# Study guide: a minibinder on an RHS repeat protein

The binder covers a surface made of neighboring strands and the loops between them, rich in aromatic side chains and edged with charge. It belongs to an RHS repeat domain-containing protein from Gammaproteobacteria, and the sequence shown may be one domain of it. The structures here are computed, and so is each reported effect, which rests on the interface score of a structure prediction model; nothing is measured.

Target sequence: VNTRYEYDGLGNLTRLVSPDSGTTTFEHDAAGNVIRRTDARGTVTEYRYDALNRLIERHSPSDPSLDVQYRYDLTADGNKGIGRL

Starting minibinder, 69 residues: SAEAMKQLEAFGEQPLLSDPARRVYRKARRAIRRGDRGALRRLRREARREPIKPNHKRQFEDIFNIALN

In the starting model, the binder's helix 1 lies along target residues Y70, Y72 and D73. E3 and K6 hydrogen-bond to the backbone of D73 and R71, Q7 and A10 pack on the tyrosines, and E13 forms a salt bridge with the target's R58. The loop after it places Q14 on Y49 and L55, P15 on V34 and Y47, and L16 among L13, F26 and V34. Further along, K53 hydrogen-bonds to the backbone of G32, N55 to N33, and Q59 to the backbone of N53. Each step below changes the working design, which is the best one so far.

1. Is E13F tolerated without loss of affinity? No, a large loss of affinity is predicted, and the working design stays as it is. In helix 1, E13 pairs with the target's R58 and packs on Y70. With F13 the model no longer places the interface reliably, so no new contacts can be read. A likely reason is charge: phenylalanine is neutral and cannot form a salt bridge with R58.

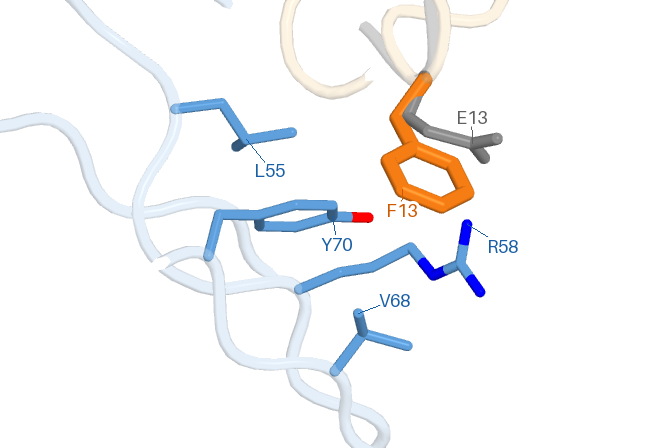
E13F in close-up, with the old side chain gray, the new one orange and target residues including L55, R58 and Y70 blue. Here and below, any dashes link polar atoms that lie close in one sampled model; only those that persist from model to model count as bonds in the text.

2. What's the binding verdict on E13Q, L16Q and K53L, made together? Unfavorable: weaker binding is predicted, by a plain margin, and the three are dropped. E13 had its salt bridge with R58, L16 its greasy contacts with L13, F26 and V34, and K53 its hydrogen bond to the backbone of G32. None of the replacements is placed dependably. The set removes two charges and puts a polar side chain among hydrophobic ones, which probably hurts, but the shares cannot be separated.

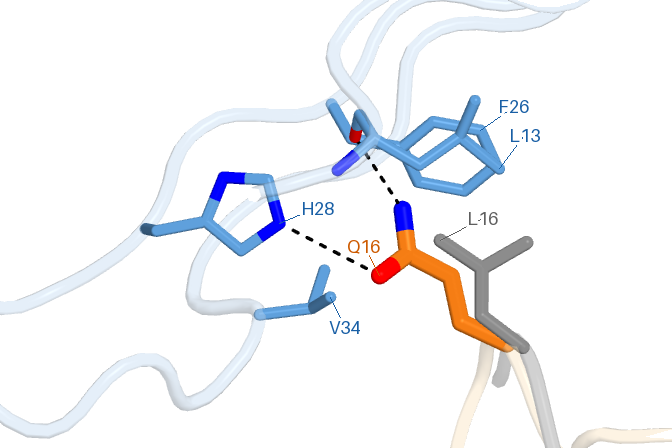
L16Q in close-up, with target residues L13, F26, H28 and V34.

3. How does the A10Y variant stack up against the working design on binding? Ahead of it, by a plain predicted margin, so Y10 is carried forward. In helix 1, A10 packs on Y70 and Y72 of the target; Y10 keeps both and adds R71. Nearby, N55 now packs on N53, while Q59 stops packing there but keeps its hydrogen bond to that residue's backbone. The larger aromatic side chain probably helps by covering more of the tyrosine surface.

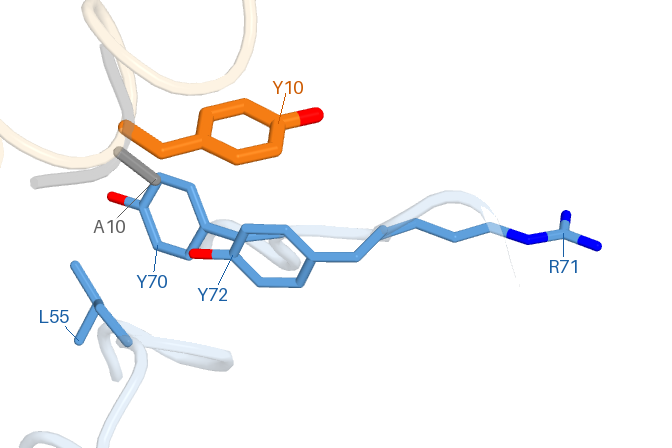
A10Y in close-up, with target residues L55, Y70, R71 and Y72.

4. Predict the consequence of Q59W for target engagement. Much weaker engagement is expected, and Q59 stays. This residue is in helix 4, where it hydrogen-bonds to the backbone of N53. W59 gets no trustworthy placement in the model, so what replaces that bond is unknown. The contacts do not say why tryptophan does so poorly here, beside Y10 and E13.

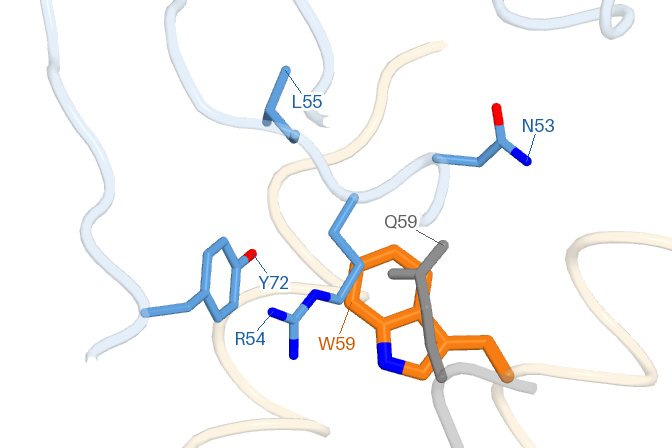
Q59W in close-up, with target residues N53, R54, L55 and Y72.

5. Would the variant with Y10A, E13D and Q59W bind the target better or worse than the working design? Much better, according to the prediction, and all three mutations are kept. A10 returns to packing on Y70 and Y72, giving up R71. D13 keeps the salt bridge with R58 and the packing on Y70, and adds a hydrogen bond to Y70. W59 gives up the bond to N53's backbone and packs on R54, L55 and Y72, while N55 switches its hydrogen bond from N33 to N53. The same tryptophan failed beside Y10 and E13, so its setting seems to matter; perhaps the smaller side chains leave it room, though no variant isolates this.

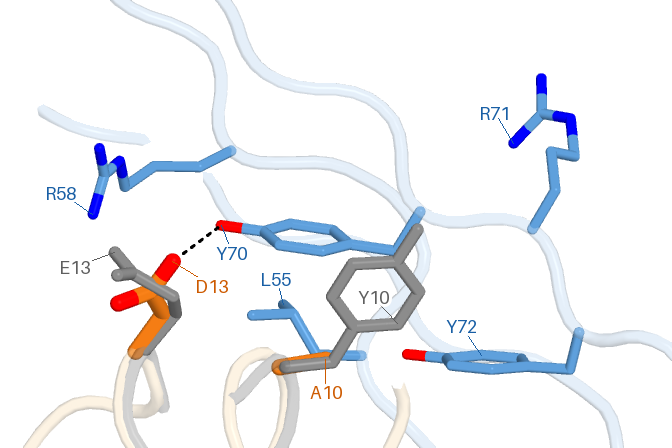
Y10A and E13D in close-up, with target residues L55, R58, Y70, R71 and Y72.

6. Is the combination Q7R, D13E and W59Q tolerated without loss of affinity? No, a large loss is predicted, and the working design is unchanged. R7 still packs on Y72 and gains a hydrogen bond to the backbone of D73 and a salt bridge with D77, but it also sits near the like charge of R54. E13 keeps the salt bridge but not the hydrogen bond to Y70. Q59 regains its bond to N53's backbone and keeps only R54 of the tryptophan's packing. Losing the broad aromatic contact is a plausible cause, but R7's own effect stays hidden.

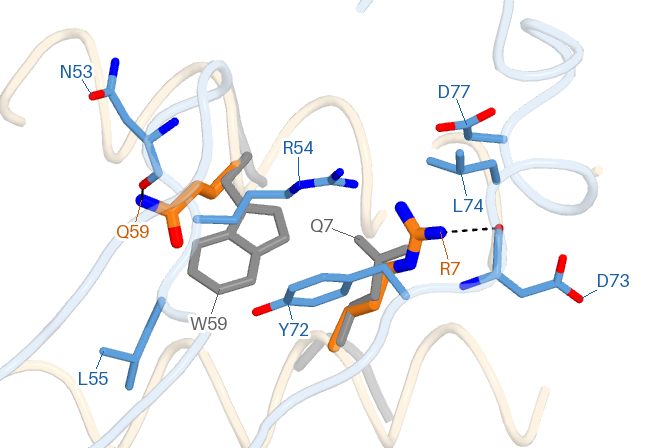
Q7R and W59Q in close-up, with target residues including R54, L55, Y72, D73 and D77.

7. What's the binding verdict on K6A, P15E and I66L as a set? Unfavorable: much weaker binding is predicted, and none is adopted. K6 hydrogen-bonds to the backbone of R71, P15 packs on V34 and Y47, and I66, in helix 4, packs on L74. The model offers no dependable position for the new side chains. Alanine cannot make K6's side-chain bond, and a charged glutamate suits V34 poorly, so either could contribute.

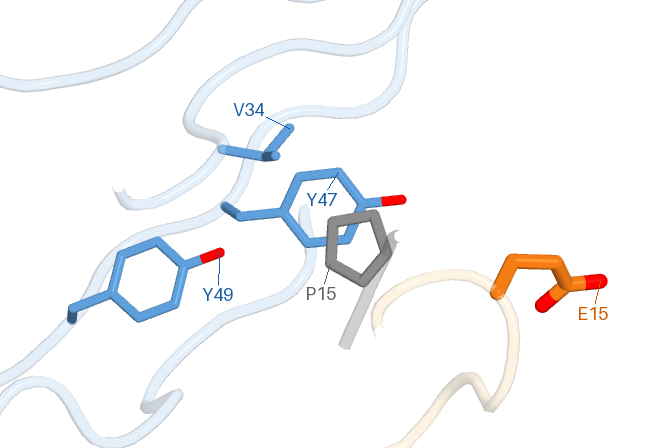
P15E in close-up, laid onto the earlier design's pose, with target residues V34, Y47 and Y49.

8. How does the Q14T variant stack up against the working design on binding? Far behind it, by the prediction, so Q14 remains. In the loop after helix 1, Q14 packs on the target's L55; T14 only grazes it. The hydrogen bond between N55 and N53 disappears too. Threonine is shorter, which probably costs it the contact with L55.

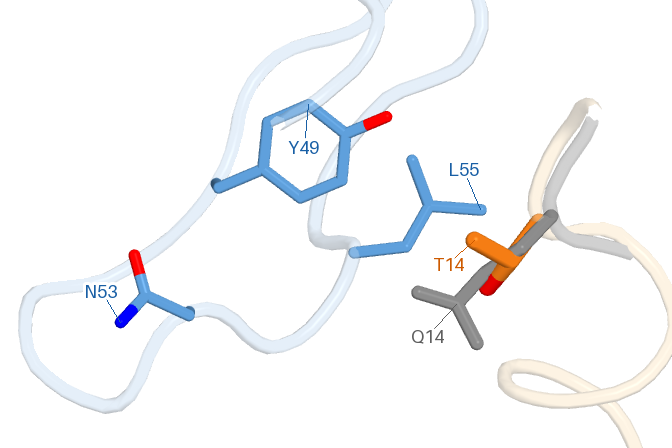
Q14T in close-up, with target residues Y49, N53 and L55.

9. Predict the consequence of Q7M for target engagement. Much weaker engagement is expected, and Q7 is retained. Its one recorded contact, from helix 1, is packing on Y72. M7 cannot be located with confidence. Methionine could in principle pack on a tyrosine too, so the contacts leave this result unexplained.

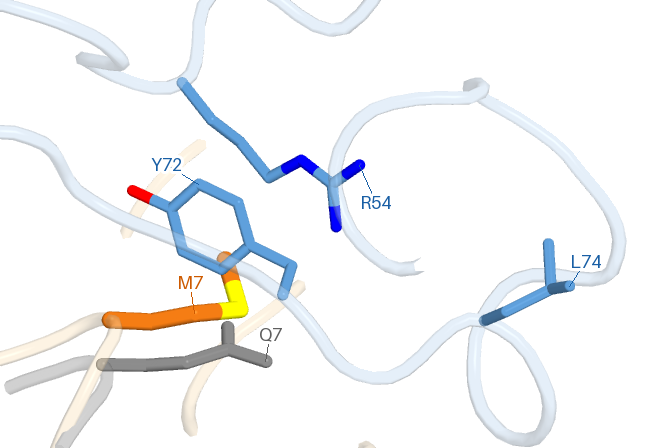
Q7M in close-up, with target residues R54, Y72 and L74.

10. Would the E3H variant bind the target better or worse than the working design? Much worse, the model predicts, and E3 stays. Near the start of helix 1, E3 packs on D73 and hydrogen-bonds to its backbone, despite the like charge nearby. H3 bonds to the backbone of I82 instead, and K6 loses its bond to the backbone of R71. The new bond probably does not make up for the two that vanish.

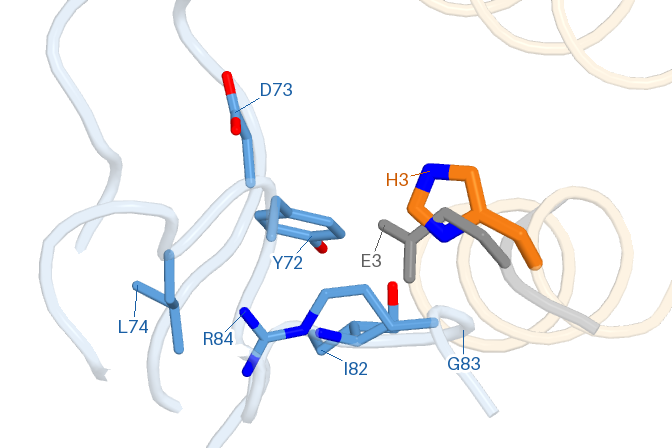
E3H in close-up, with target residues including Y72, D73, L74 and I82.

11. Is the trio A10V, P15I and R58M tolerated without loss of affinity? No, affinity is predicted to fall sharply, and the trio is set aside. A10 packs on Y70 and Y72, and P15 on V34 and Y47. The binder's own R58, not to be confused with the target's, has no steady contact with the target. None of the new residues is placed reliably. All three are hydrophobic, yet the contacts do not show which one does the harm.

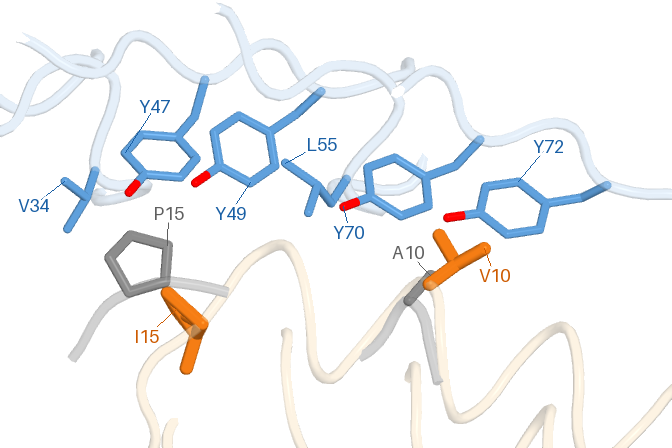
A10V and P15I in close-up, laid onto the earlier design's pose, with target residues including V34, Y47, Y70 and Y72.

12. What's the binding verdict on L16T? Unfavorable: much weaker binding is predicted, and L16 is kept. This loop residue packs on L13, F26 and V34. T16 holds on to F26 alone. Threonine is smaller and more polar than leucine, so it probably fills this hydrophobic spot poorly.

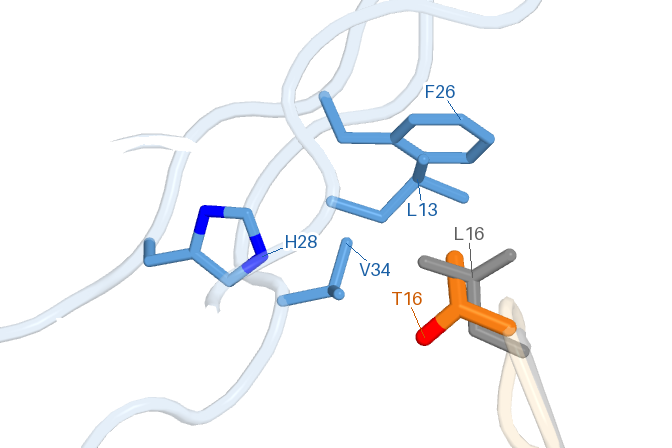
L16T in close-up, with target residues L13, F26, H28 and V34.

13. How does the variant with Q7L, P15A and N55D stack up against the working design on binding? Far behind it, as predicted, and the working design carries on. Q7 packs on Y72, P15 on V34 and Y47, and N55 both packs on N53 and hydrogen-bonds to it. The prediction gives no firm position for any replacement. Alanine's smaller size may cost some packing at 15, but the set cannot be untangled.

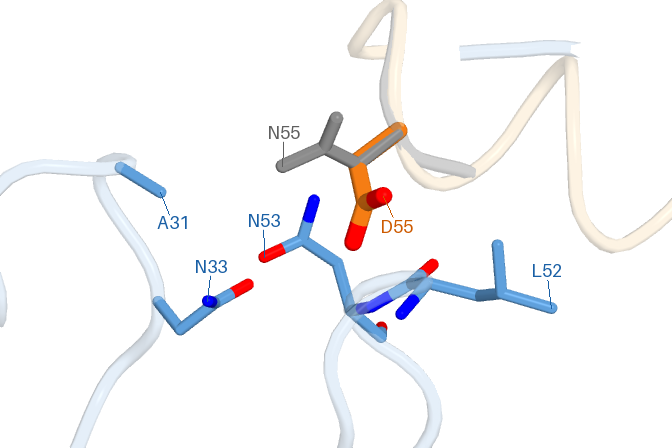
N55D in close-up, laid onto the earlier design's pose, with target residues A31, N33, L52 and N53.

14. Predict the consequence of E3S, Q7R and A10N together for target engagement. Much weaker engagement is expected, so all three are discarded. They replace E3's hold on D73, Q7's packing on Y72 and A10's packing on Y70 and Y72. The new contacts are too uncertain to read. Polar asparagine against two tyrosines may be part of the trouble, though no single mutation can be blamed.

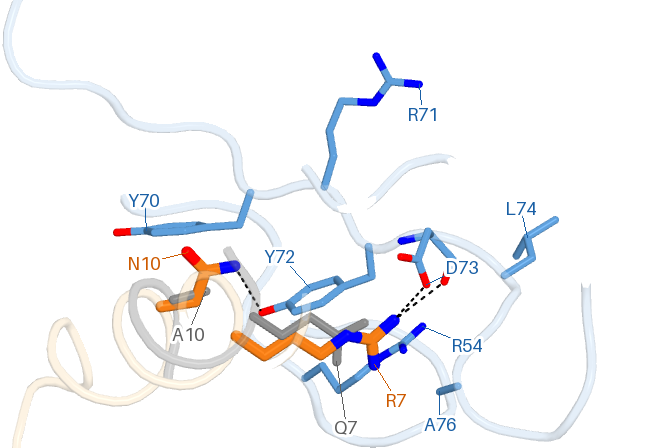
A10N and Q7R in close-up, with target residues including Y70, R71, Y72 and D73.

15. Would the variant with A10L, L16M and N55Y bind the target better or worse than the working design? Much worse, on the computed evidence, and nothing changes. A10 touches Y70 and Y72, L16 sits among L13, F26 and V34, and N55 bonds to N53. The variant's interface is not modelled with confidence. L16M swaps one hydrophobic residue for another, so polarity does not explain the loss there, and the contacts do not single out a culprit.

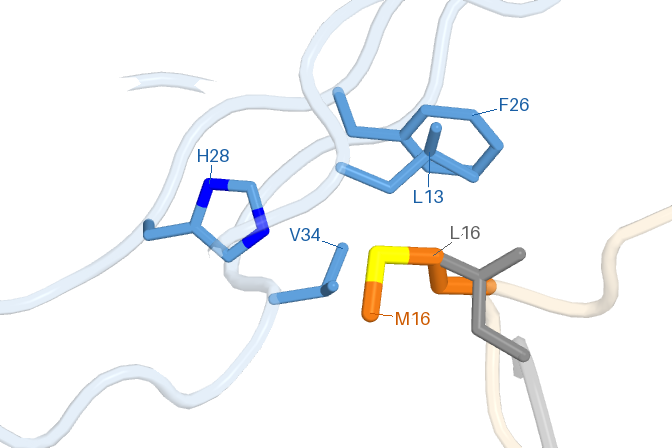
L16M in close-up, with target residues L13, F26, H28 and V34.

16. Is N55E tolerated without loss of affinity? No, a plain loss is predicted, and N55 stays. In helix 4, N55 packs on N53 and hydrogen-bonds to it. E55 keeps the packing but not the bond. Losing that polar link is the likely reason.

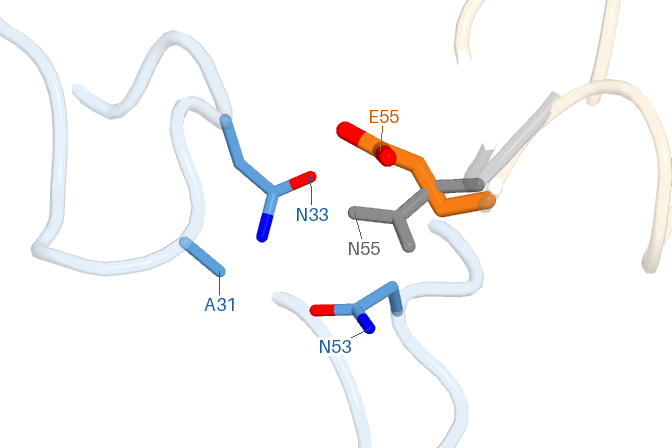
N55E in close-up, with target residues A31, N33 and N53.

The best design overall is the one reached at step 5. It differs from the start by E13D and Q59W, and is predicted to bind far better.

Final design: SAEAMKQLEAFGDQPLLSDPARRVYRKARRAIRRGDRGALRRLRREARREPIKPNHKRWFEDIFNIALN

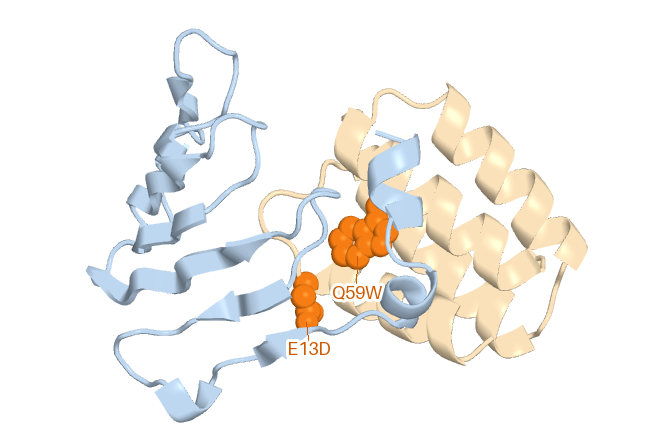
The whole final complex, with the target pale blue, the binder pale orange and the side chains that differ from the start shown as orange spheres.

What does this target want from a binder? The predictions favor an acid at position 13, facing the target's R58: glutamate serves, aspartate is in the best design, and neutral F or Q goes with weaker predicted binding, Q only in a set. Position 16 wants a hydrophobic side chain among L13, F26 and V34. Leucine is the safe choice, threonine alone does badly, and methionine remains unresolved because it was never tried alone.

Position 10 depends on its surroundings. Tyrosine improves on alanine in the starting design, yet the best design has alanine there, beside D13 and W59. Position 59 is just as dependent: tryptophan's broad packing on R54, L55 and Y72 goes with the best prediction, but the same residue fails next to Y10 and E13. Such positions are best tested together.

Along the edges, polar side chains matter. The predictions favor keeping E3 for D73, Q14 for L55 and N55 for its bond to N53, since a single mutation at each is predicted to weaken binding. Q7 also looks worth keeping, though its contact with Y72 does not explain why methionine fails. K6, P15, K53 and I66 make sensible contacts, but were changed only in sets, so their individual worth is still open. Avoid removing the charge opposite R58, putting polar or undersized residues in the pocket around L16, and assuming that a new hydrogen bond or salt bridge will repay the contacts it replaces.